Sequence changes in a minibinder against a bacterial B12-binding domain-containing protein

The target is a bacterial B12-binding domain-containing protein.

Target sequence: MQKKRILIGTLGVDQHEVGSRVVSRILRDAGMEVIYIGRFNTPKSIIKTTIEESVNVIGLSCYSWEYLSYVPELIDLLKKEGIDIPVVVGGGIFTKSDELKLKEIGVQAVFGPGTSSDRIVQGIEQVIQKVSNETI

Starting binder sequence: SLSPEERERRERLEKIRKGFLAQRAFLLALLANGLSLNEADRYVDVEGLGEAEKAEYAAQVREFIAYIERKLKEVEAQ

Folding the sequences together gives this model.
């Protein structure tokens, strides 16, 4: 079975490091390879790391307003570069409207605060499985 | 009066603008304190970093500030 490489990062200057570190540990304990990029990442820097490290899923810790600018820009750049790597978002308090808007622009999964470790792992695995089935 | 769609658009742009301004202000303060142990340690763990590592980190912060300034110009043009 091919290893699954998950990029985990925080958009902007989010000061809640605990969430992304906890998620990284959860995914590693589940047997995934995690590339943790920390903070101060632009959409372009995320794409560069995604290519350089052969990332299979981009996971972003994203709070409040950041999804209005950083995430749409990332999705647009992935499309322009022809990169078919799924993006998942977590860590923030997302309304149902926020979640729907994120999925409409192309985010594959949104994880609210308090999502259990099992559901995070299952969600990531489902995203990977869905893309693998489509590429054959 | 403004349509609901235009009011929502203006509110969205203003939220984005305020967000970028707050991030820029924080990052400029971080650089002004030399990634200081006082505040920077709670946000960035600089304890144990060499001078080359600190310089690389400061360069990353400066690049992100430049990104924010470009985004602010884009928002202002809308």
């Amino acid at each position: 079975m091919q290893k699954k490489r998950i990029l985990i990062g925080t958009l902007g200057v989010d000061q809640h490091e605990v969430g992304s570190r906890v998620v990284s540990r959860i995914l590693r304990d589940a047997g995934m390879e995690v590339i943790y990029i920390g903070r101060f990442n632009t959409p372009k820097s995320i794409i560069k790391t995604t290519i350089e490290e052969s990332v299979n899923v981009i996971g972003l810790s994203c709070y409040s307003w950041e999804y209005l600018s950083y995430v749409p820009e990332l999705i647009d750049l992935l499309k322009k570069e022809g990169i078919d790597i799924p993006v998942v978002v977590g860590g923030g308090i997302f309304t149902k409207s926020d979640e729907l808007k994120l999925k409409e622009i192309g985010v594959q999964a949104v994880f609210g605060p308090g999502t259990s470790s099992d559901r995070i792992v299952q969600g990531i695995e489902q995203v990977i499985q869905k893309v693998s089935n489509e590429t054959i | 009066s403004l349509s609901p769609e235009e009011r929502e658009r203006r509110e969205r742009l203003e939220k984005i603008r305020k967000g970028f301004l707050a991030q820029r202000a924080f990052l400029l303060a971080l650089l002004a304190n030399g990634l200081s142990l006082n505040e920077a340690d709670r946000y960035v763990d600089v304890e144990g970093l060499g001078e080359a590592e600190k310089a690389e980190y400061a360069a990353q912060v400066r690049e992100f500030i430049a990104y924010i300034e470009r985004k602010l110009k884009e928002v202002e043009a809308q």

Every structure and outcome described here is a computational prediction, and none has been measured.

Round 1. The starting design receives V44E, Y67N and K71F. Binder Val44 grazes target Arg39, Tyr67 rests on target Thr42, Pro43 and Tyr70 and hydrogen-bonds to Glu73, and binder Lys71 forms a salt bridge with that glutamate. The variant is a far poorer predicted binder and is dropped. It cannot be placed reliably on the target. Losing a ring and both polar links to Glu73 may be responsible, though no change is isolated.

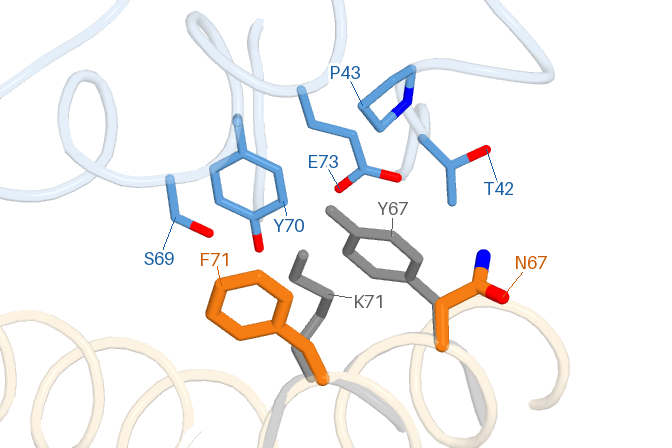
Y67N and K71F overlaid on the earlier pose near target Thr42, Pro43, Tyr70 and Glu73, with old side chains gray, new ones orange and target residues blue. Here and below, any dashes link polar atoms that lie close in one sampled model; the description keeps to bonds found in a majority of the models.

Round 2. K15E, F20E and Q60N replace binder Lys15, which touches target Trp65 and Leu68; Phe20, which touches target Trp65, Ser69 and Tyr70; and Gln60, which touches target Phe40. Together they are predicted to destabilize the complex greatly, so the starting design stays. No dependable arrangement emerges, plausibly because two carboxylates are costly to bury against a largely nonpolar patch.

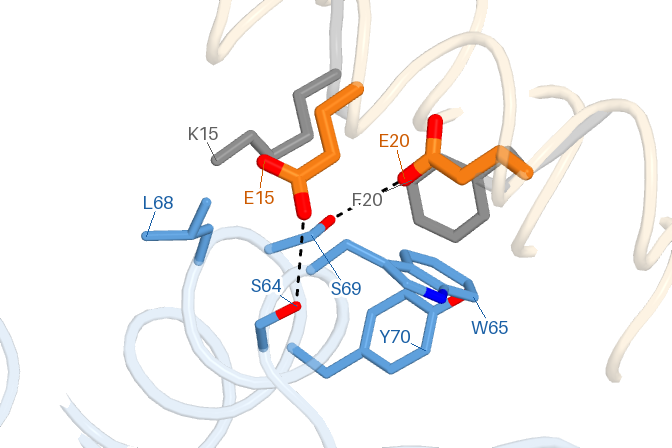
F20E and K15E beside target Trp65, Leu68, Ser69 and Tyr70.

Round 3. The single change I16T alters a first-helix residue that lies against target Leu68. It is predicted to diminish binding and is not kept. The binder's placement becomes uncertain. Threonine retains the branched shape of isoleucine but is smaller and carries a hydroxyl, which probably suits a leucine neighbor less well.

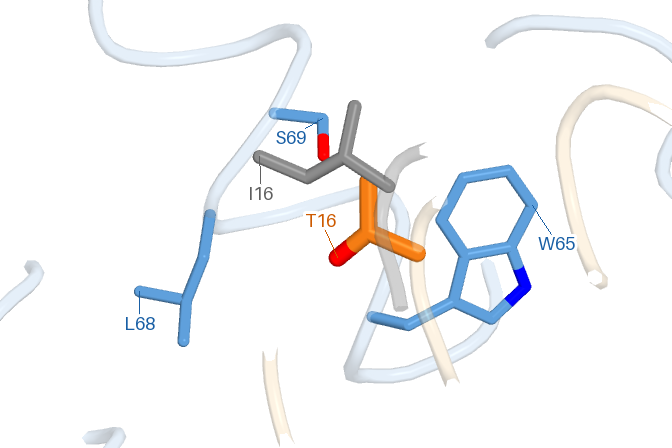
I16T with target Trp65, Leu68 and Ser69.

Round 4. Binder Gln23, which contacts target Val13 and Trp65 and hydrogen-bonds to Glu66 and Tyr70, undergoes Q23I. The result is a poorer predicted binder and is set aside. Its contacts cannot be assigned with confidence. A branched hydrocarbon may fit badly beside the target's polar groups, to which it offers no hydrogen bonds.

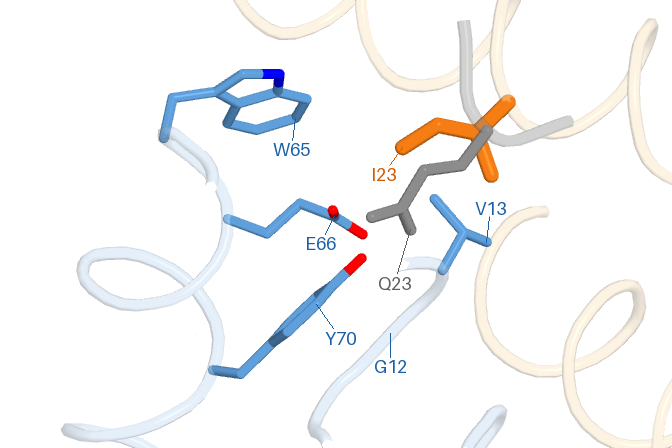
Q23I among target Val13, Trp65, Glu66 and Tyr70.

Round 5. E8L, Q60M and F64L are made together. Binder Glu8 pairs with target Lys101, Gln60 touches target Phe40, and Phe64 sits among target Gly12, Phe40, Asn41, Thr42 and Tyr70. The set is predicted to destabilize the complex and is discarded. With no trustworthy pose, the lost salt bridge, amide and aromatic ring all remain possible causes.

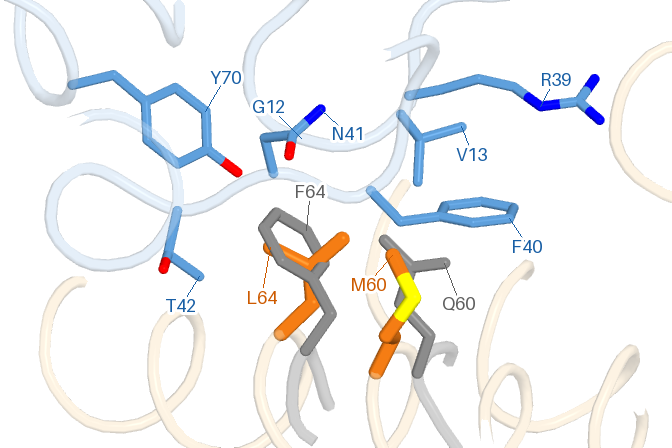
F64L and Q60M near target Gly12, Phe40, Asn41, Thr42 and Tyr70.

Round 6. The changes are K15P, I16Y and Y67T. Binder Lys15 and Ile16 together cover target Trp65 and Leu68, while Tyr67 meets target Thr42, Pro43, Tyr70 and Glu73. Binding is predicted to diminish sharply, and the starting design remains the best design so far. The variant finds no well-defined position. Proline may disrupt the first helix, tyrosine may crowd position 16, and threonine probably cannot span the surface that a ring covers.

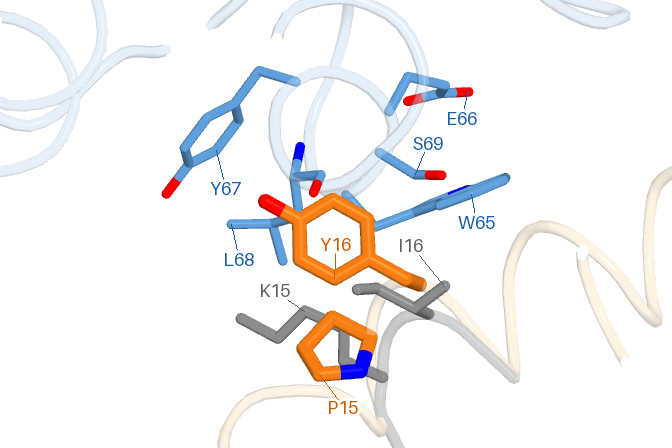
I16Y and K15P overlaid on the earlier pose near target Trp65, Leu68 and Ser69.

Round 7. F64Y adds a hydroxyl to the second-helix ring that contacts target Gly12, Phe40, Asn41, Thr42 and Tyr70. This is a better predicted binder and becomes the best design so far. Tyr64 keeps target Phe40, Asn41 and Thr42, and trades Gly12 and Tyr70 for Val13. Elsewhere, binder Ile16 reaches target Trp65, Gln60 hydrogen-bonds to the backbone of target Arg39, and Arg70 pairs with target Glu73. Binder Phe20 and Gln23 lose their links to target Tyr70, and Tyr67 its hydrogen bond to target Glu73. The benefit may come from this resettling of the interface.

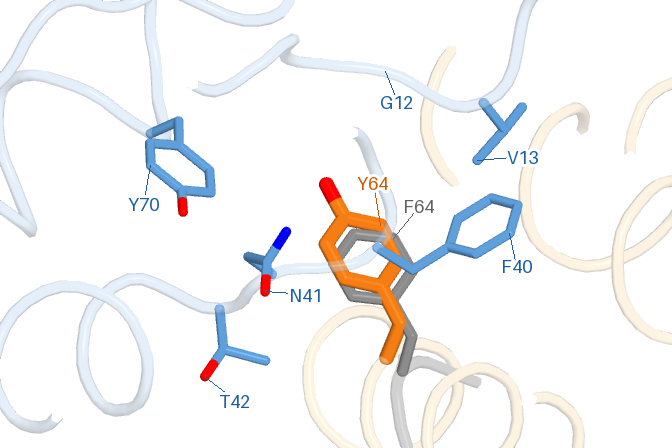
F64Y with target Gly12, Val13, Phe40, Asn41, Thr42 and Tyr70.

Round 8. Q23D and Y67W replace binder Gln23, which touches target Val13 and Trp65 and hydrogen-bonds to Glu66, and binder Tyr67, which lies on target Thr42, Pro43 and Tyr70. The pair is predicted to stabilize the complex and is carried forward. Trp67 keeps those three contacts and adds packing and a hydrogen bond with target Glu73, whose close approach to the like-charged binder Glu74 disappears. Asp23 keeps its packing but loses the hydrogen bond and sits near target Asp14, another acid. The broad indole with its NH donor seems the likelier contributor, although neither change is tested alone.

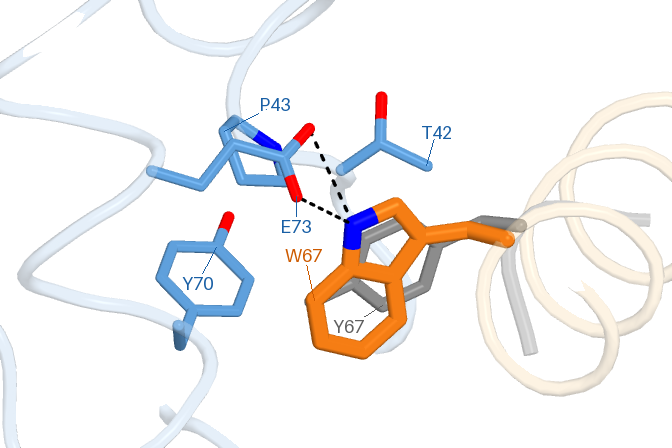
Y67W with target Thr42, Pro43, Tyr70 and Glu73.

Round 9. This round combines K15L, F26W and D45N. Binder Lys15 leans on target Trp65, Phe26 on target Val13, and the loop residue Asp45 has no consistent target partner. The combination is predicted to boost binding, and all three are kept. Leu15 and Trp26 hold the same partners, and Asn45 still has none. Binder Asp23 leaves target Trp65 and nears the acidic Glu66. Leucine and tryptophan may offer better nonpolar surfaces, but the contacts do not clearly explain the gain.

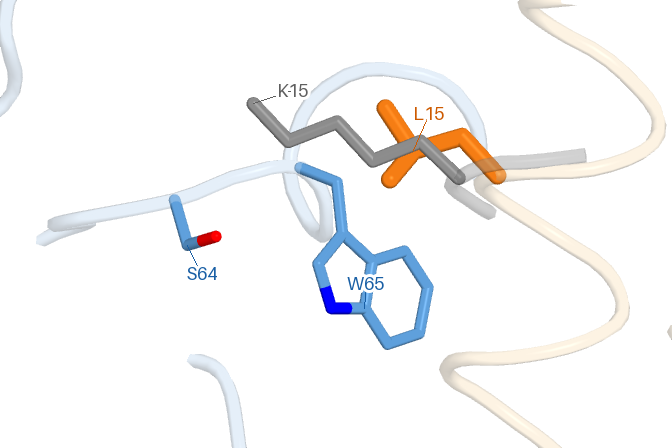
K15L beside target Ser64 and Trp65.

Round 10. G19R puts a long, charged side chain where binder Gly19 only brushes target Trp65. The change is predicted to destabilize the complex and is rejected. Arg19 lies against Trp65, but binder Leu15 loses that ring and Gln60 loses a hydrogen bond to target Asn41. The added bulk appears to displace existing interactions.

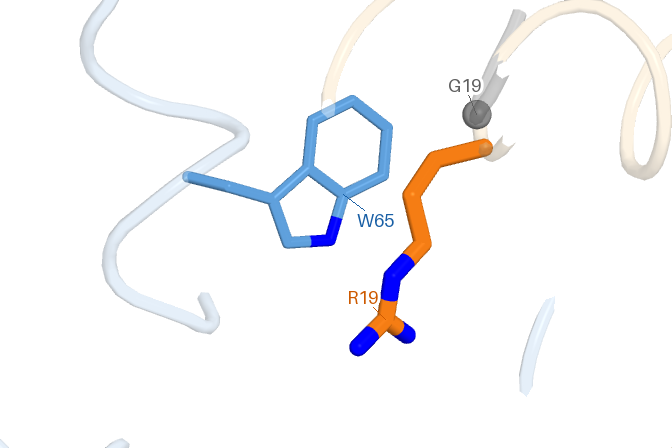
G19R next to target Trp65.

Round 11. K18I is paired with G19R. Binder Lys18 makes no lasting target contact, and Gly19 lightly touches target Trp65. The variant is a poorer predicted binder, so neither change is retained. Ile18 stays out of the interface, while Arg19 now forms salt bridges with target Asp14 and Glu66. These contacts do not explain the decline; they may fail to repay the cost of accommodating arginine.

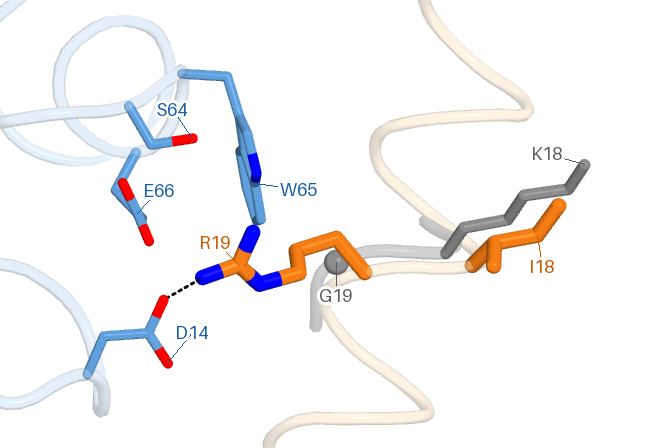
G19R and K18I with target Asp14, Trp65 and Glu66.

Round 12. Q60L and V61D alter two binder residues that rest on target Phe40. Gln60 also hydrogen-bonds to target Asn41 and the backbone of Arg39 and Phe40. A much poorer predicted binder results and is discarded. No credible pose is obtained. Leucine cannot make the amide's hydrogen bonds, and aspartate brings a charge against a phenyl ring, so either could be at fault.

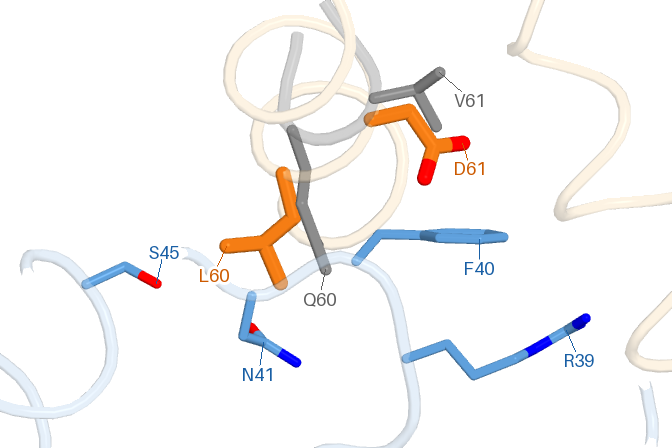
Q60L and V61D overlaid on the earlier pose near target Arg39, Phe40 and Asn41.

Round 13. D41G removes the side chain of a binder loop residue whose backbone hydrogen-bonds to that of target Gln15. Predicted binding is essentially unchanged, and Asp41 stays. Gly41 only skims Gln15, suggesting that neither the aspartate nor this hydrogen bond is essential.

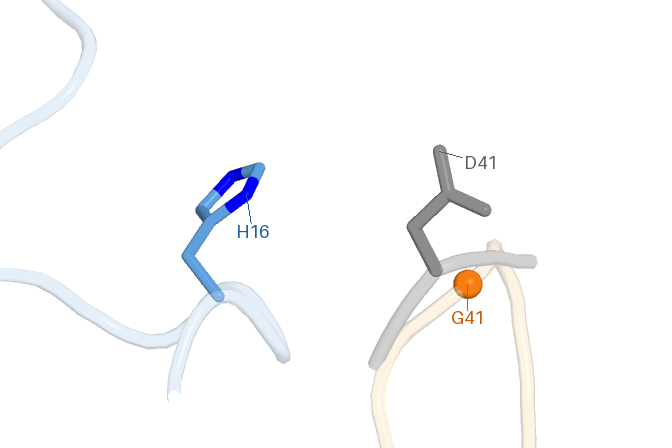
D41G near target His16.

Round 14. I16V and Y43T come next. Binder Ile16 contacts target Trp65 and Leu68; Tyr43 touches and hydrogen-bonds to target Gln15 and has a backbone hydrogen bond with Arg39. The complex is predicted to be about as stable as before, and the pair is not adopted. Val16 keeps both partners, and Thr43 makes backbone hydrogen bonds with Gln15 and Arg39. Binder Asp23 shifts from target Glu66 back to Trp65, and binder Tyr64 hydrogen-bonds to the backbone of target Gly12. Position 43 probably works mainly through its backbone.

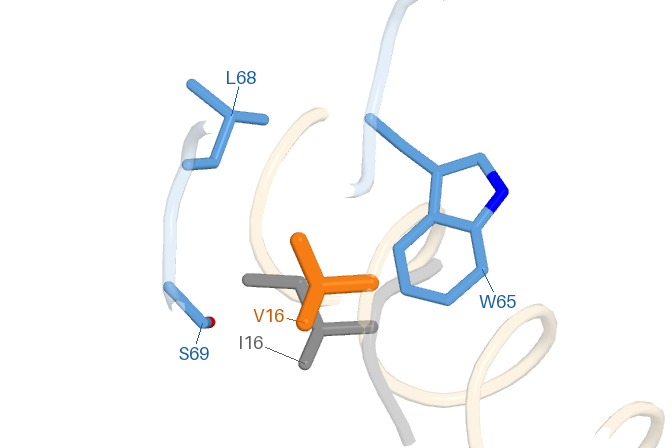
I16V with target Trp65, Leu68 and Ser69.

Round 15. I16V alone trims one carbon from the binder side chain facing target Trp65 and Leu68. It leaves predicted binding about level, and Ile16 remains. Valine reaches both residues. Since threonine is similar in size, the loss in round 3 may reflect polarity, although that change was made in an earlier design.

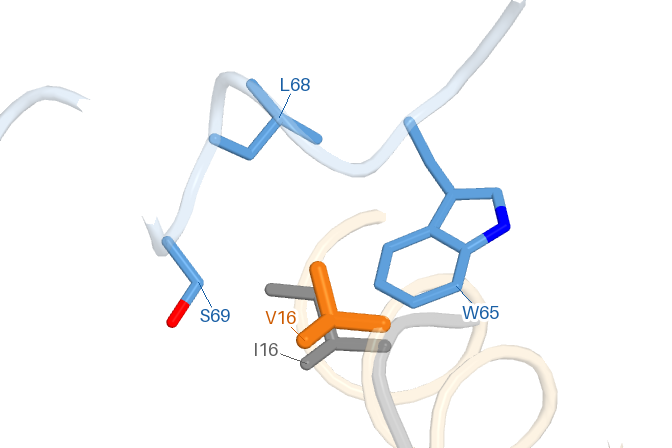
I16V beside target Trp65, Leu68 and Ser69.

Round 16. G19R, D41G and Y43T are combined. Binder Gly19 grazes target Trp65, Asp41 bonds to the backbone of target Gln15, and Tyr43 engages target Gln15 and Arg39. The three are predicted to diminish binding and are dropped. Arg19 rests on Trp65, Gly41 hardly reaches Gln15, and Thr43 keeps both hydrogen bonds. Binder Ile16 loses target Leu68, and Gln60 its bond to target Asn41. G19R is the likeliest cause, since it is unfavorable alone and the others appear in neutral variants.

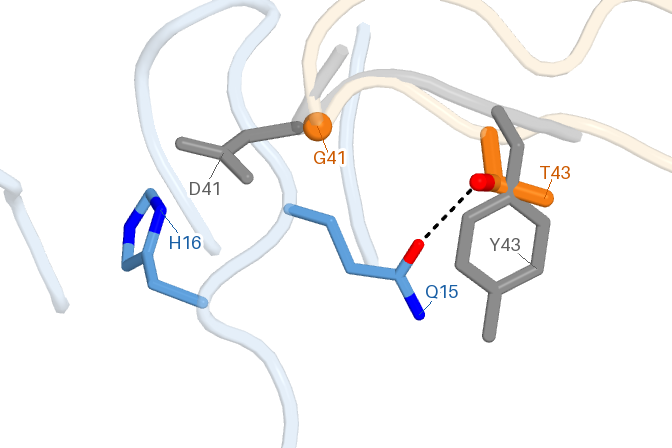
Y43T and D41G with target Gln15 and His16.

Round 17. Q60E, Y64E and W67Y alter the binder's second helix. Gln60 hydrogen-bonds along target Arg39 to Asn41, Tyr64 covers target Phe40 to Thr42, and Trp67 meets target Thr42, Pro43, Tyr70 and Glu73. The changes are predicted to destabilize the complex severely and are rejected. Glu60 scarcely reaches target Arg39, Glu64 lies on target Val13 and Phe40 and hydrogen-bonds to Tyr70, and Tyr67 preserves the tryptophan's contacts. Binder Phe20 regains target Tyr70, but binder Asp41 and Arg42 lose their links to target Gln15 and Asp14. The two glutamates probably do most of the harm, by removing the amide's hydrogen bonds and placing charge on nonpolar surface.

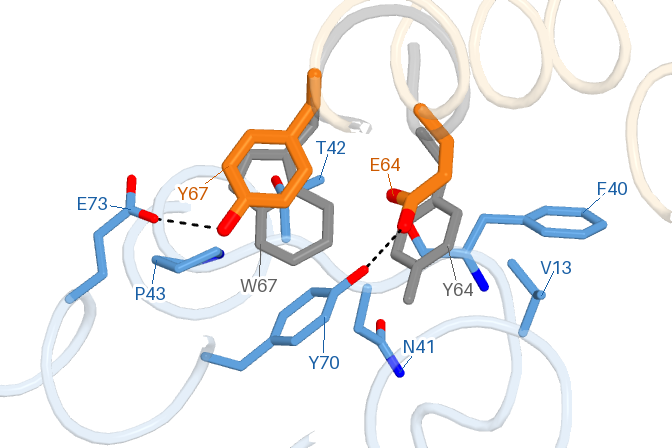
W67Y and Y64E with target Val13, Phe40, Thr42, Pro43, Tyr70 and Glu73.

The best design overall comes from round 9 and carries K15L, Q23D, F26W, D45N, F64Y and Y67W. It is a far better predicted binder than the starting design, and its interface is modelled with confidence.

Final binder sequence: SLSPEERERRERLELIRKGFLADRAWLLALLANGLSLNEADRYVNVEGLGEAEKAEYAAQVREYIAWIERKLKEVEAQ

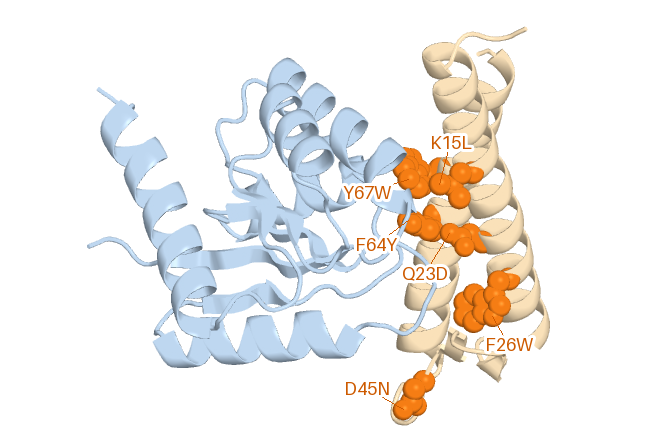
The final complex, with the target pale blue, the binder pale orange and side chains that differ from the start as orange spheres.

The predictions favor a binder that covers the target's nonpolar patches and hydrogen-bonds along their edges. Target Trp65 and Leu68 suit aliphatic side chains at binder positions 15 and 16, with Phe20 alongside and glycine at 19. Target Val13 and Phe40 are covered by hydrophobic residues, including binder Trp26, Leu27, Val44, Tyr57 and Val61. On the second helix, the favored residues are a glutamine at 60 that hydrogen-bonds along target Arg39 to Asn41, a tyrosine at 64, and an aromatic hydrogen-bond donor at 67 facing target Glu73, which also pairs with binder Lys71. Of the retained changes, only F64Y shows its predicted benefit in isolation. Binder Arg42 adds a salt bridge to target Asp14, while positions 41 and 43 tolerate smaller residues.

The predictions disfavor threonine at binder position 16, arginine at 19 and isoleucine at 23, where the polar glutamine and aspartate are both accommodated. Combined changes also argue against acids facing target Trp65 or Phe40, proline within the first helix, and removal of the rings at binder positions 20, 64 and 67.